Mutational analysis of a minibinder against a Clostridium YopX family protein

The binder covered a surface of strands and loops on a YopX family protein from an unclassified Clostridium, where aromatic and sulfur-containing side chains lay among charged ones. All structures and changes in binding described here were computed, and none was measured.

Target sequence: MREIKFRVRNFETNKFEDLSNIIITIDGTGLEIYKNDGMVIDNYEINQYTNINDINGIELYEGDIVKCRECNITCKIIFSEGAMYMLEWNDNKWGNNEKHYYGLRAFTLEKVGDIYNNSDLLF

Starting minibinder, 90 residues: GPEPEGKVYLPIFELDENGNIDNVEMKKIEMTFEEIAEKLKEFENMSDEELLKYGPVPVAYDNPDIRIPPEVEEIMDRVIKRILEVREKQ

A model of the two together, with the target as the first chain:
């Protein structure tokens, strides 16, 4: 059975929320996120756990930035419309400066950051 | 919905005598999933000694929305796992 885990990036504080301090509700009108004191979080992004851990046992989420250890290439984890988590990278060496995509199990992965704090690693 | 458009490839990462990636043999060769499966079975049938010449053998996509057939994904996962296991024995 896969684990269902999320993390929440709060754009007003520019931090990931501690899940023990928030309530995530889902009903027929949609998703809402509250702090324990009842304040609504209005400006956020939610990332799902991929069910893949990196080489150090760190849980990998959508929006994480990972190093593919076999080829020393840095990739972003995305969720595709094909309902798969994938590695996205721009291959100047092997791909004619085009974006290429691989499954998460294609390489041995090491988390090196996330798109919110470390987007410069993708250039 | 409509089937996503795009190309799939099987890049082959060849390693030099020092274990560094030397060549990406198939980066520009478009293949069908049937052709990819047949190539992956060739790797599955290689000896441990032959497999040491290669890095990962992942399926590459130019469109992330393309779905890999489950039977091809299963073969790919077995080949990748075996390549890693063979390298760990070194």

In the starting model, the binder's third strand formed a backbone hydrogen bond from Y61 to target Y101, while binder P58 and A60 rested on target Y102. Binder F13, I21, V24 and P56 covered target E70, C71, W94 and F107. The binder's P64 and D65 met target S80 and E81, and E73 and D77 in its third helix formed salt bridges with target R105. Each step mutated the best design so far, the incumbent, and was compared with it.

Step 1 combined P11→M, D62→M and M76→E, and the variant was predicted to bind more tightly. In the binder's first strand, P11 had only grazed target Y102, whereas methionine packed against it. Loop residue D62 had brushed target K99 and Y101, and M62 lay against target E98 instead. Helix position 76 had no stable target contact in either form, and binder F13 gained target C71. Added nonpolar packing may explain the gain, but no single mutation could be credited. All three were carried forward.

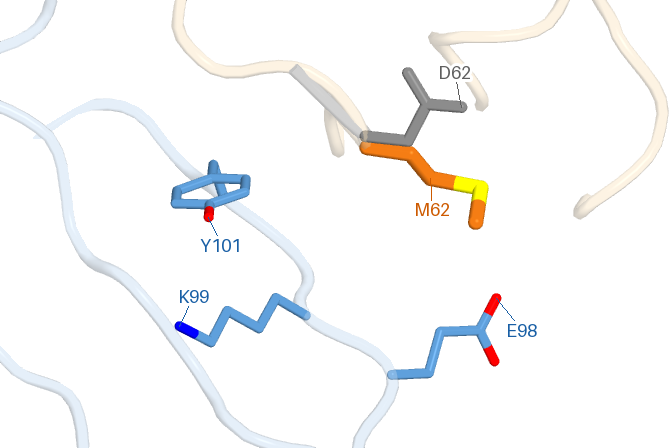
D62→M beside target E98, K99 and Y101, with the old side chain gray, the new one orange and target residues blue. Dashes in these pictures mark polar contacts in a single prediction; the text follows the consensus of the predictions, so the two can differ.

Step 2 made M11→F, and computed binding went down. Both side chains packed against target Y102, so the contacts did not explain the loss. A flexible methionine may fit against this aromatic surface more easily than a rigid ring. M11 was retained.

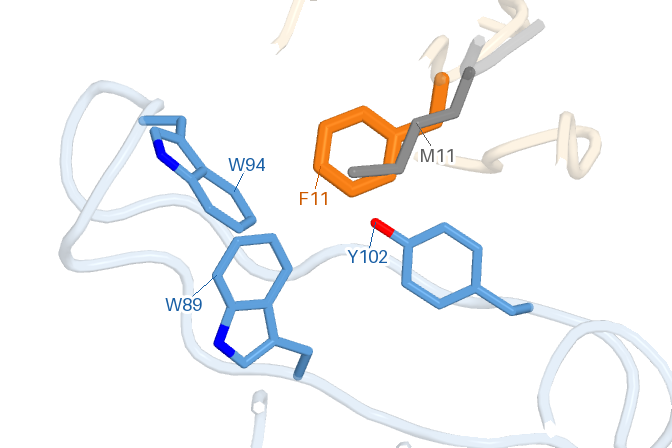
M11→F with target W89, W94 and Y102.

In step 3, Y61→V was predicted to boost binding. Valine gave up the tyrosine's contact with target M86 but kept both the packing and the backbone hydrogen bond with target Y101. Its β-branched side chain favors strand geometry and may have steadied this pairing. Elsewhere, binder P56, R67 and E76 gained contacts with target C71, M84 and A106, respectively, while binder M62 left target E98 and binder I80 left target A106. The variant became the incumbent.

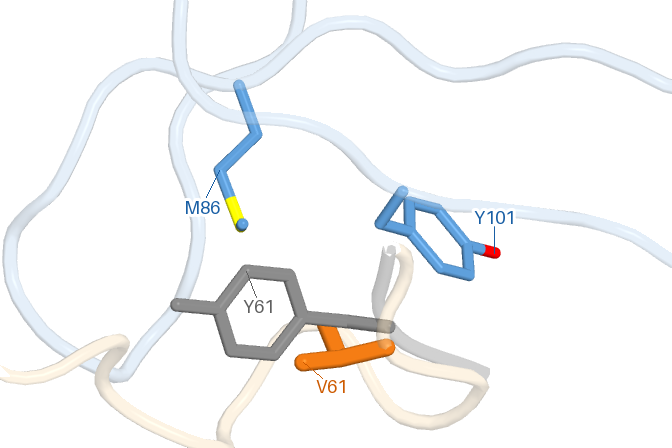
Y61→V with target M86 and Y101.

Step 4 introduced M11→Y, A60→F and R67→K, giving a design predicted to bind more weakly. M11 had lain against target H100 and Y102; tyrosine instead reached W89 and hydrogen-bonded to D91 and H100. A60 had touched only target Y102, whereas phenylalanine also met I73, W89, H100 and Y101. K67 lost the arginine's contact with target M84. The binder shifted, breaking its D22 hydrogen bond to target N72 and its K28 salt bridge to target E98. The larger rings may have displaced it, although the effects were not separated. The incumbent stood.

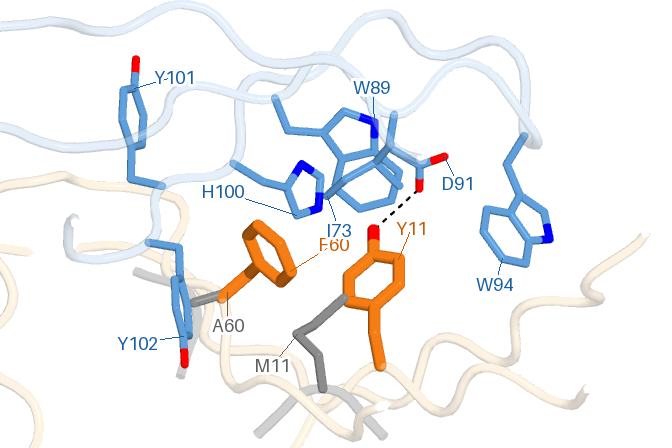
A60→F and M11→Y among target I73, W89, D91, H100, Y101 and Y102.

With R67→E in step 5, computed binding stayed about level. Glutamate lay against target M84 as arginine had, suggesting that this loop contact did not depend on the sign of the charge. Binder K81 also came near the like-charged target R105. The mutation was not kept.

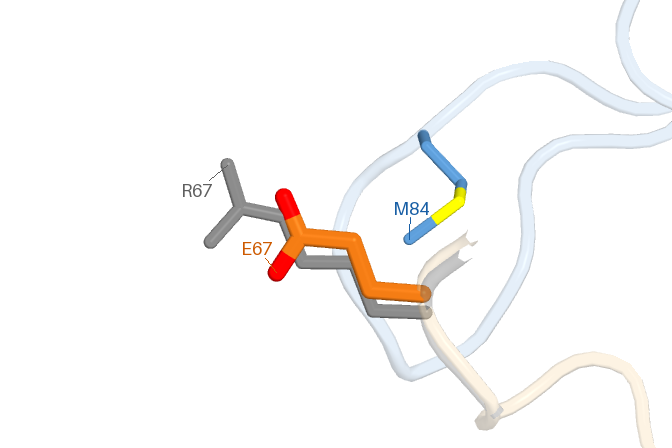
R67→E beside target M84.

Step 6 brought together P56→L, M62→Y and P64→V, and computed binding fell sharply. In the incumbent, P56 had contacted target E70, C71 and F107, M62 had contacted target H100, and P64 had engaged target S80 and Y101. The variant could not be placed reliably on the target, so its contacts were unknown, and this step alone could not assign the loss. All three mutations were discarded.

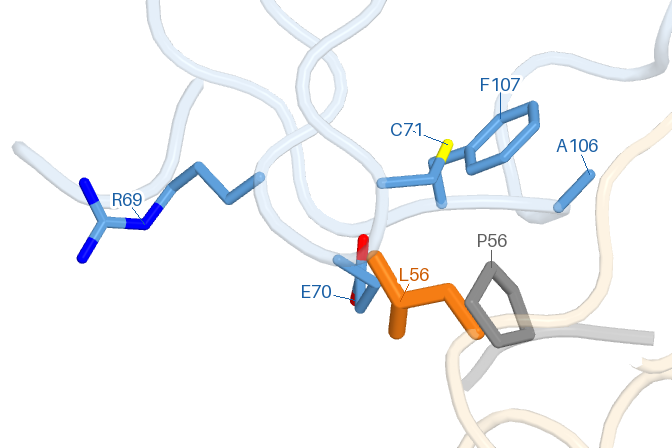
P56→L, overlaid on the incumbent's pose, near target E70, C71 and F107.

Step 7 tested P64→V alone, which was predicted to diminish binding greatly. Proline had packed against target Y101 while its backbone hydrogen-bonded to target S80; with valine, no dependable binding arrangement emerged. The proline ring may hold the loop in the shape those contacts require. This mutation could by itself account for the loss in step 6, and P64 stayed.

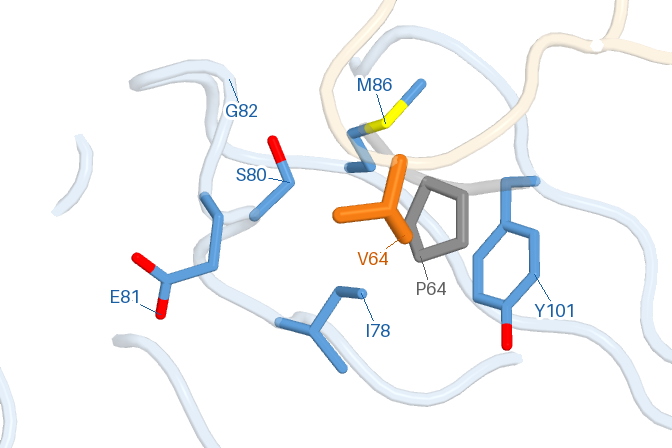
P64→V, overlaid on the incumbent's pose, near target I78, S80, E81 and Y101.

After P56→A in step 8, the design was predicted to bind more tightly. Alanine kept the loop's contacts with target E70 and F107 and dropped the one with C71, so no new contact explained the gain. A smaller, less constrained residue may have let the loop settle more comfortably. A56 joined the incumbent.

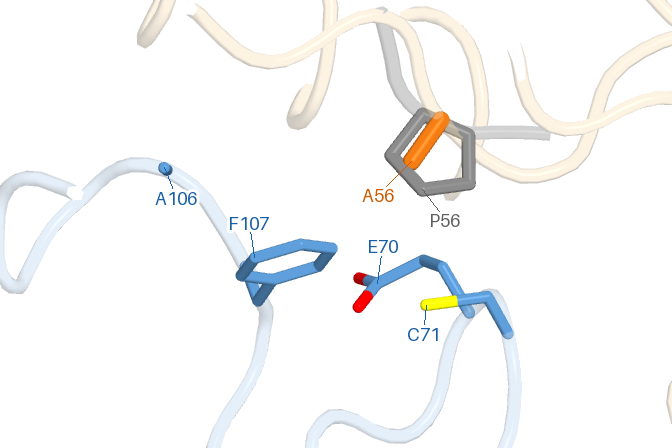
P56→A with target E70, C71, A106 and F107.

Step 9 made A60→S, and computed binding went down steeply. Alanine had sat against target Y102, but the binder moved and serine only skimmed target K93. Binder F13 lost target W94 and F107, and binder I21 lost target N72. A hydroxyl is costly to bury without a partner, so this strand site probably suits a small nonpolar group, a reading also consistent with step 4. A60 was retained.

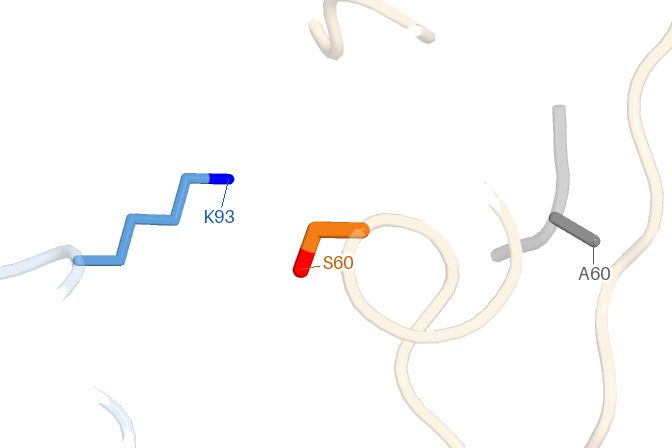
A60→S near target K93, with the previous binder overlaid on the new pose.

In step 10, M62→E left predicted binding essentially unchanged. Methionine had packed against target H100, whereas glutamate made only glancing contact with K99, H100 and Y101. Binder M11 also lost target H100, while binder K28 gained it, perhaps in compensation. Methionine at 62 thus appeared dispensable, although the incumbent stood.

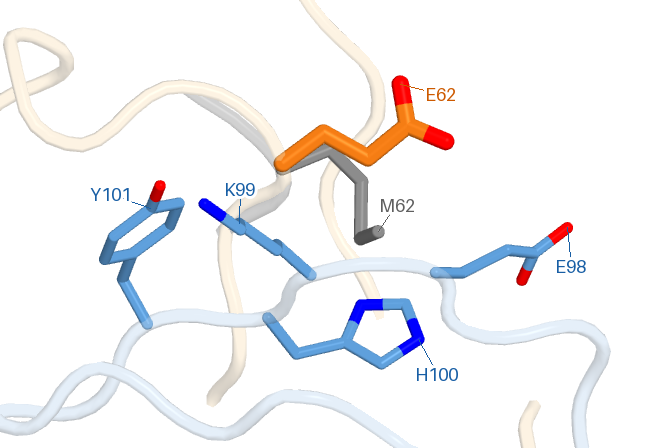
M62→E with target E98, K99, H100 and Y101.

Step 11 combined D22→T, P58→F and E73→D, and the result was predicted to bind far more weakly. T22 lost the aspartate's hydrogen bond to target N72 and only brushed K93. F58 kept the proline's contact with target Y102 but exchanged F107 for C71, and position 73 remained marginal. Binder M11, F13 and I21 lost target Y102, F107 and N72, respectively, although F13 gained target W89. Crowding at 58 or the missing hydrogen bond could have been responsible. None of the mutations was kept.

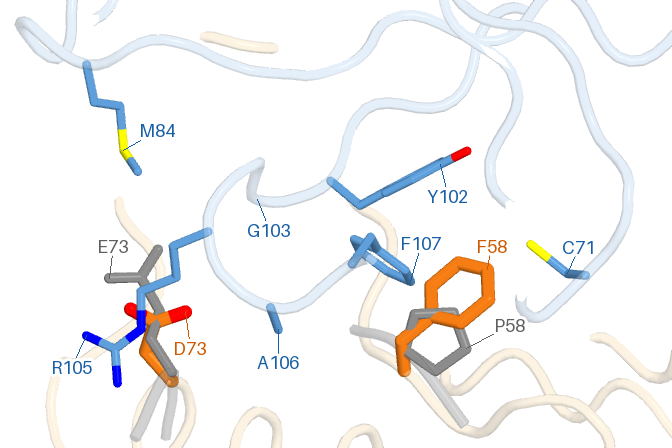
P58→F and E73→D with target C71, M84, Y102, R105 and F107.

Step 12 introduced A56→G, V59→L and P64→I, which together were predicted to diminish binding severely. Glycine lost the alanine's packing against target E70 and scarcely reached F107. Position 59 only grazed target Y101 and Y102 in either form. I64 packed against target S80, E81 and Y101, but the backbone hydrogen bond to S80 gave way to one with target G82. The binder shifted and lost contacts with target N72 and W94, suggesting a disturbance well beyond the mutated sites. The incumbent was unchanged.

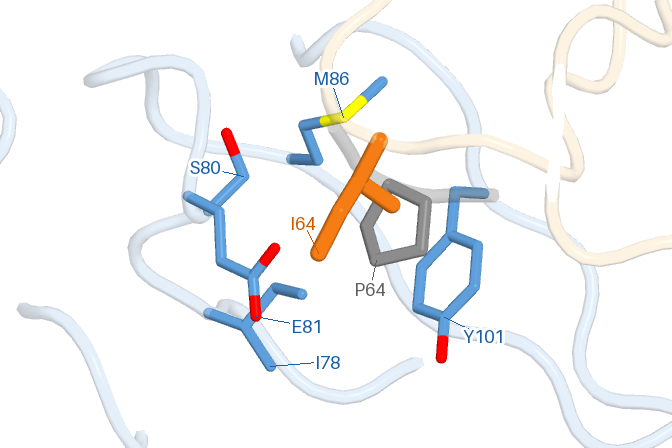
P64→I with target I78, S80, E81, M86 and Y101.

Step 13 made P64→I alone, and computed binding dropped sharply. The proline's contacts with target S80 and Y101 had no interpretable counterpart, because the variant's placement was uncertain. Isoleucine thus behaved like valine, supporting a role for proline in shaping the loop, although only β-branched replacements were tried. The separate effects of G56 and L59 remained unknown, and P64 was retained.

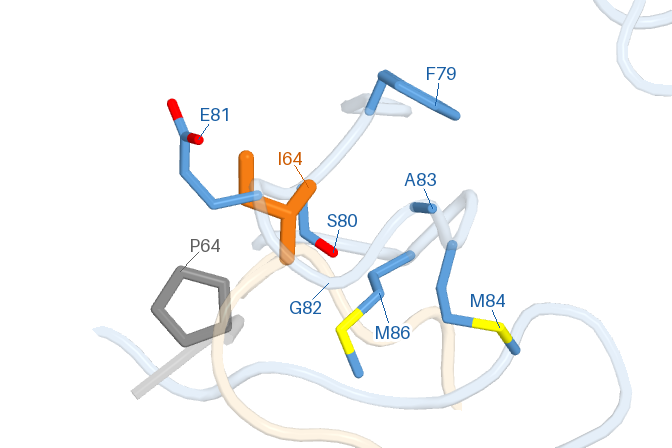
P64→I, overlaid on the incumbent's pose, near target S80, E81, G82 and M86.

In step 14, E73→A made little difference to predicted binding. The starting salt bridge to target R105 had already lapsed in the incumbent, where E73 only skirted target M84, G103 and R105, so there was probably little to lose. Alanine had no stable target contact, while binder I68 and I80 gained target M86 and A106, respectively. The mutation was not adopted.

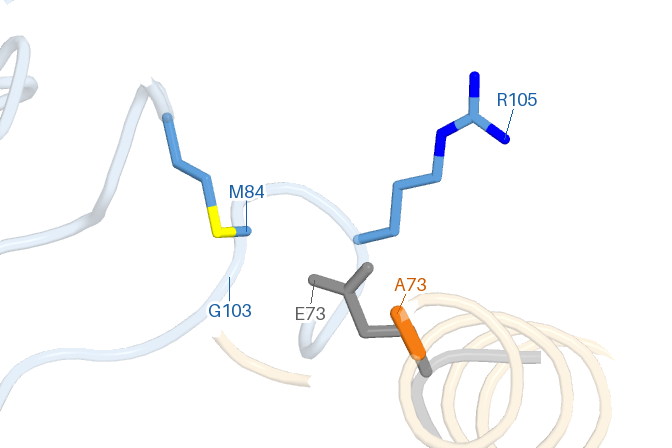
E73→A with target M84, G103 and R105.

Step 15 made D77→W, and the variant was predicted to bind about as tightly as the incumbent. Tryptophan gave up the aspartate's salt bridge with target R105 but still packed against that residue, and binder F13 gained target I73. An indole ring can interact favorably with arginine, which may have offset the lost charge pair. D77 stayed.

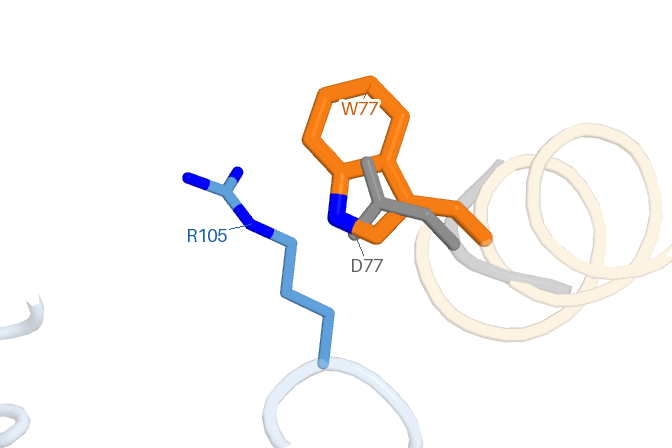
D77→W beside target R105.

With I21→K in step 16, computed binding held roughly steady. Isoleucine had rested against target E70 and N72; lysine lay along target R69 and E70, close to the arginine's like charge. Binder M26, I68 and I80 gained target W89, M86 and A106, respectively, possibly balancing any repulsion. The mutation was not carried forward.

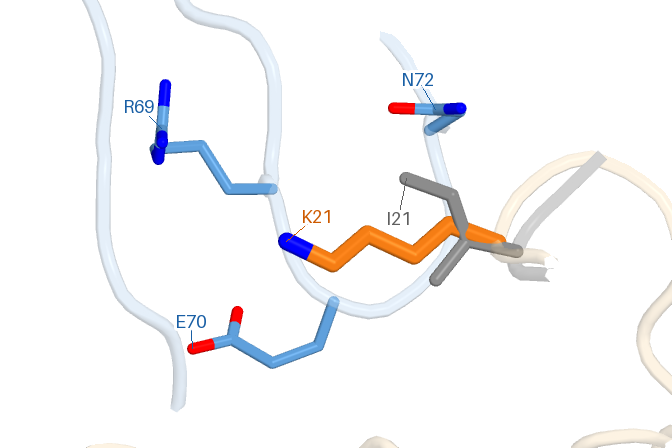
I21→K with target R69, E70 and N72.

The best design overall was the incumbent from step 8, carrying P11→M, P56→A, Y61→V, D62→M and M76→E. It was predicted to bind far more tightly than the starting design, and its interface was modelled with confidence.

Final sequence: GPEPEGKVYLMIFELDENGNIDNVEMKKIEMTFEEIAEKLKEFENMSDEELLKYGAVPVAVMNPDIRIPPEVEEIEDRVIKRILEVREKQ

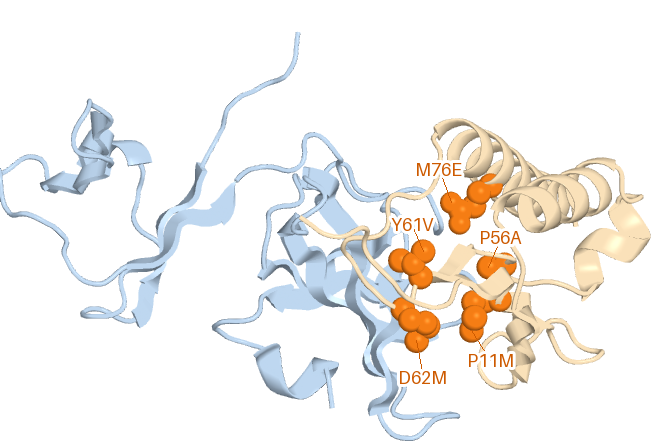
The final complex, with the target pale blue, the binder pale orange and side chains that differ from the start as orange spheres.

Taken together, the predictions favored a binder that paired a strand with target Y101 and laid compact nonpolar side chains over the aromatic surface around it. That meant valine at binder position 61, alanine at 60 against target Y102, and alanine at 56 against target E70 and F107. They also favored methionine over phenylalanine at binder position 11 and, strongly, proline at 64 beside target S80. Binder P58 and F13 added nonpolar packing, and binder D22 hydrogen-bonded to target N72, although none of these was mutated alone. Binder positions 21, 62, 67, 73 and 77 each tolerated a change of charge. The changes to avoid, according to the predictions, were a β-branched residue at 64, a polar serine at 60 and, less certainly because they came with other mutations, large rings at 58 or 60.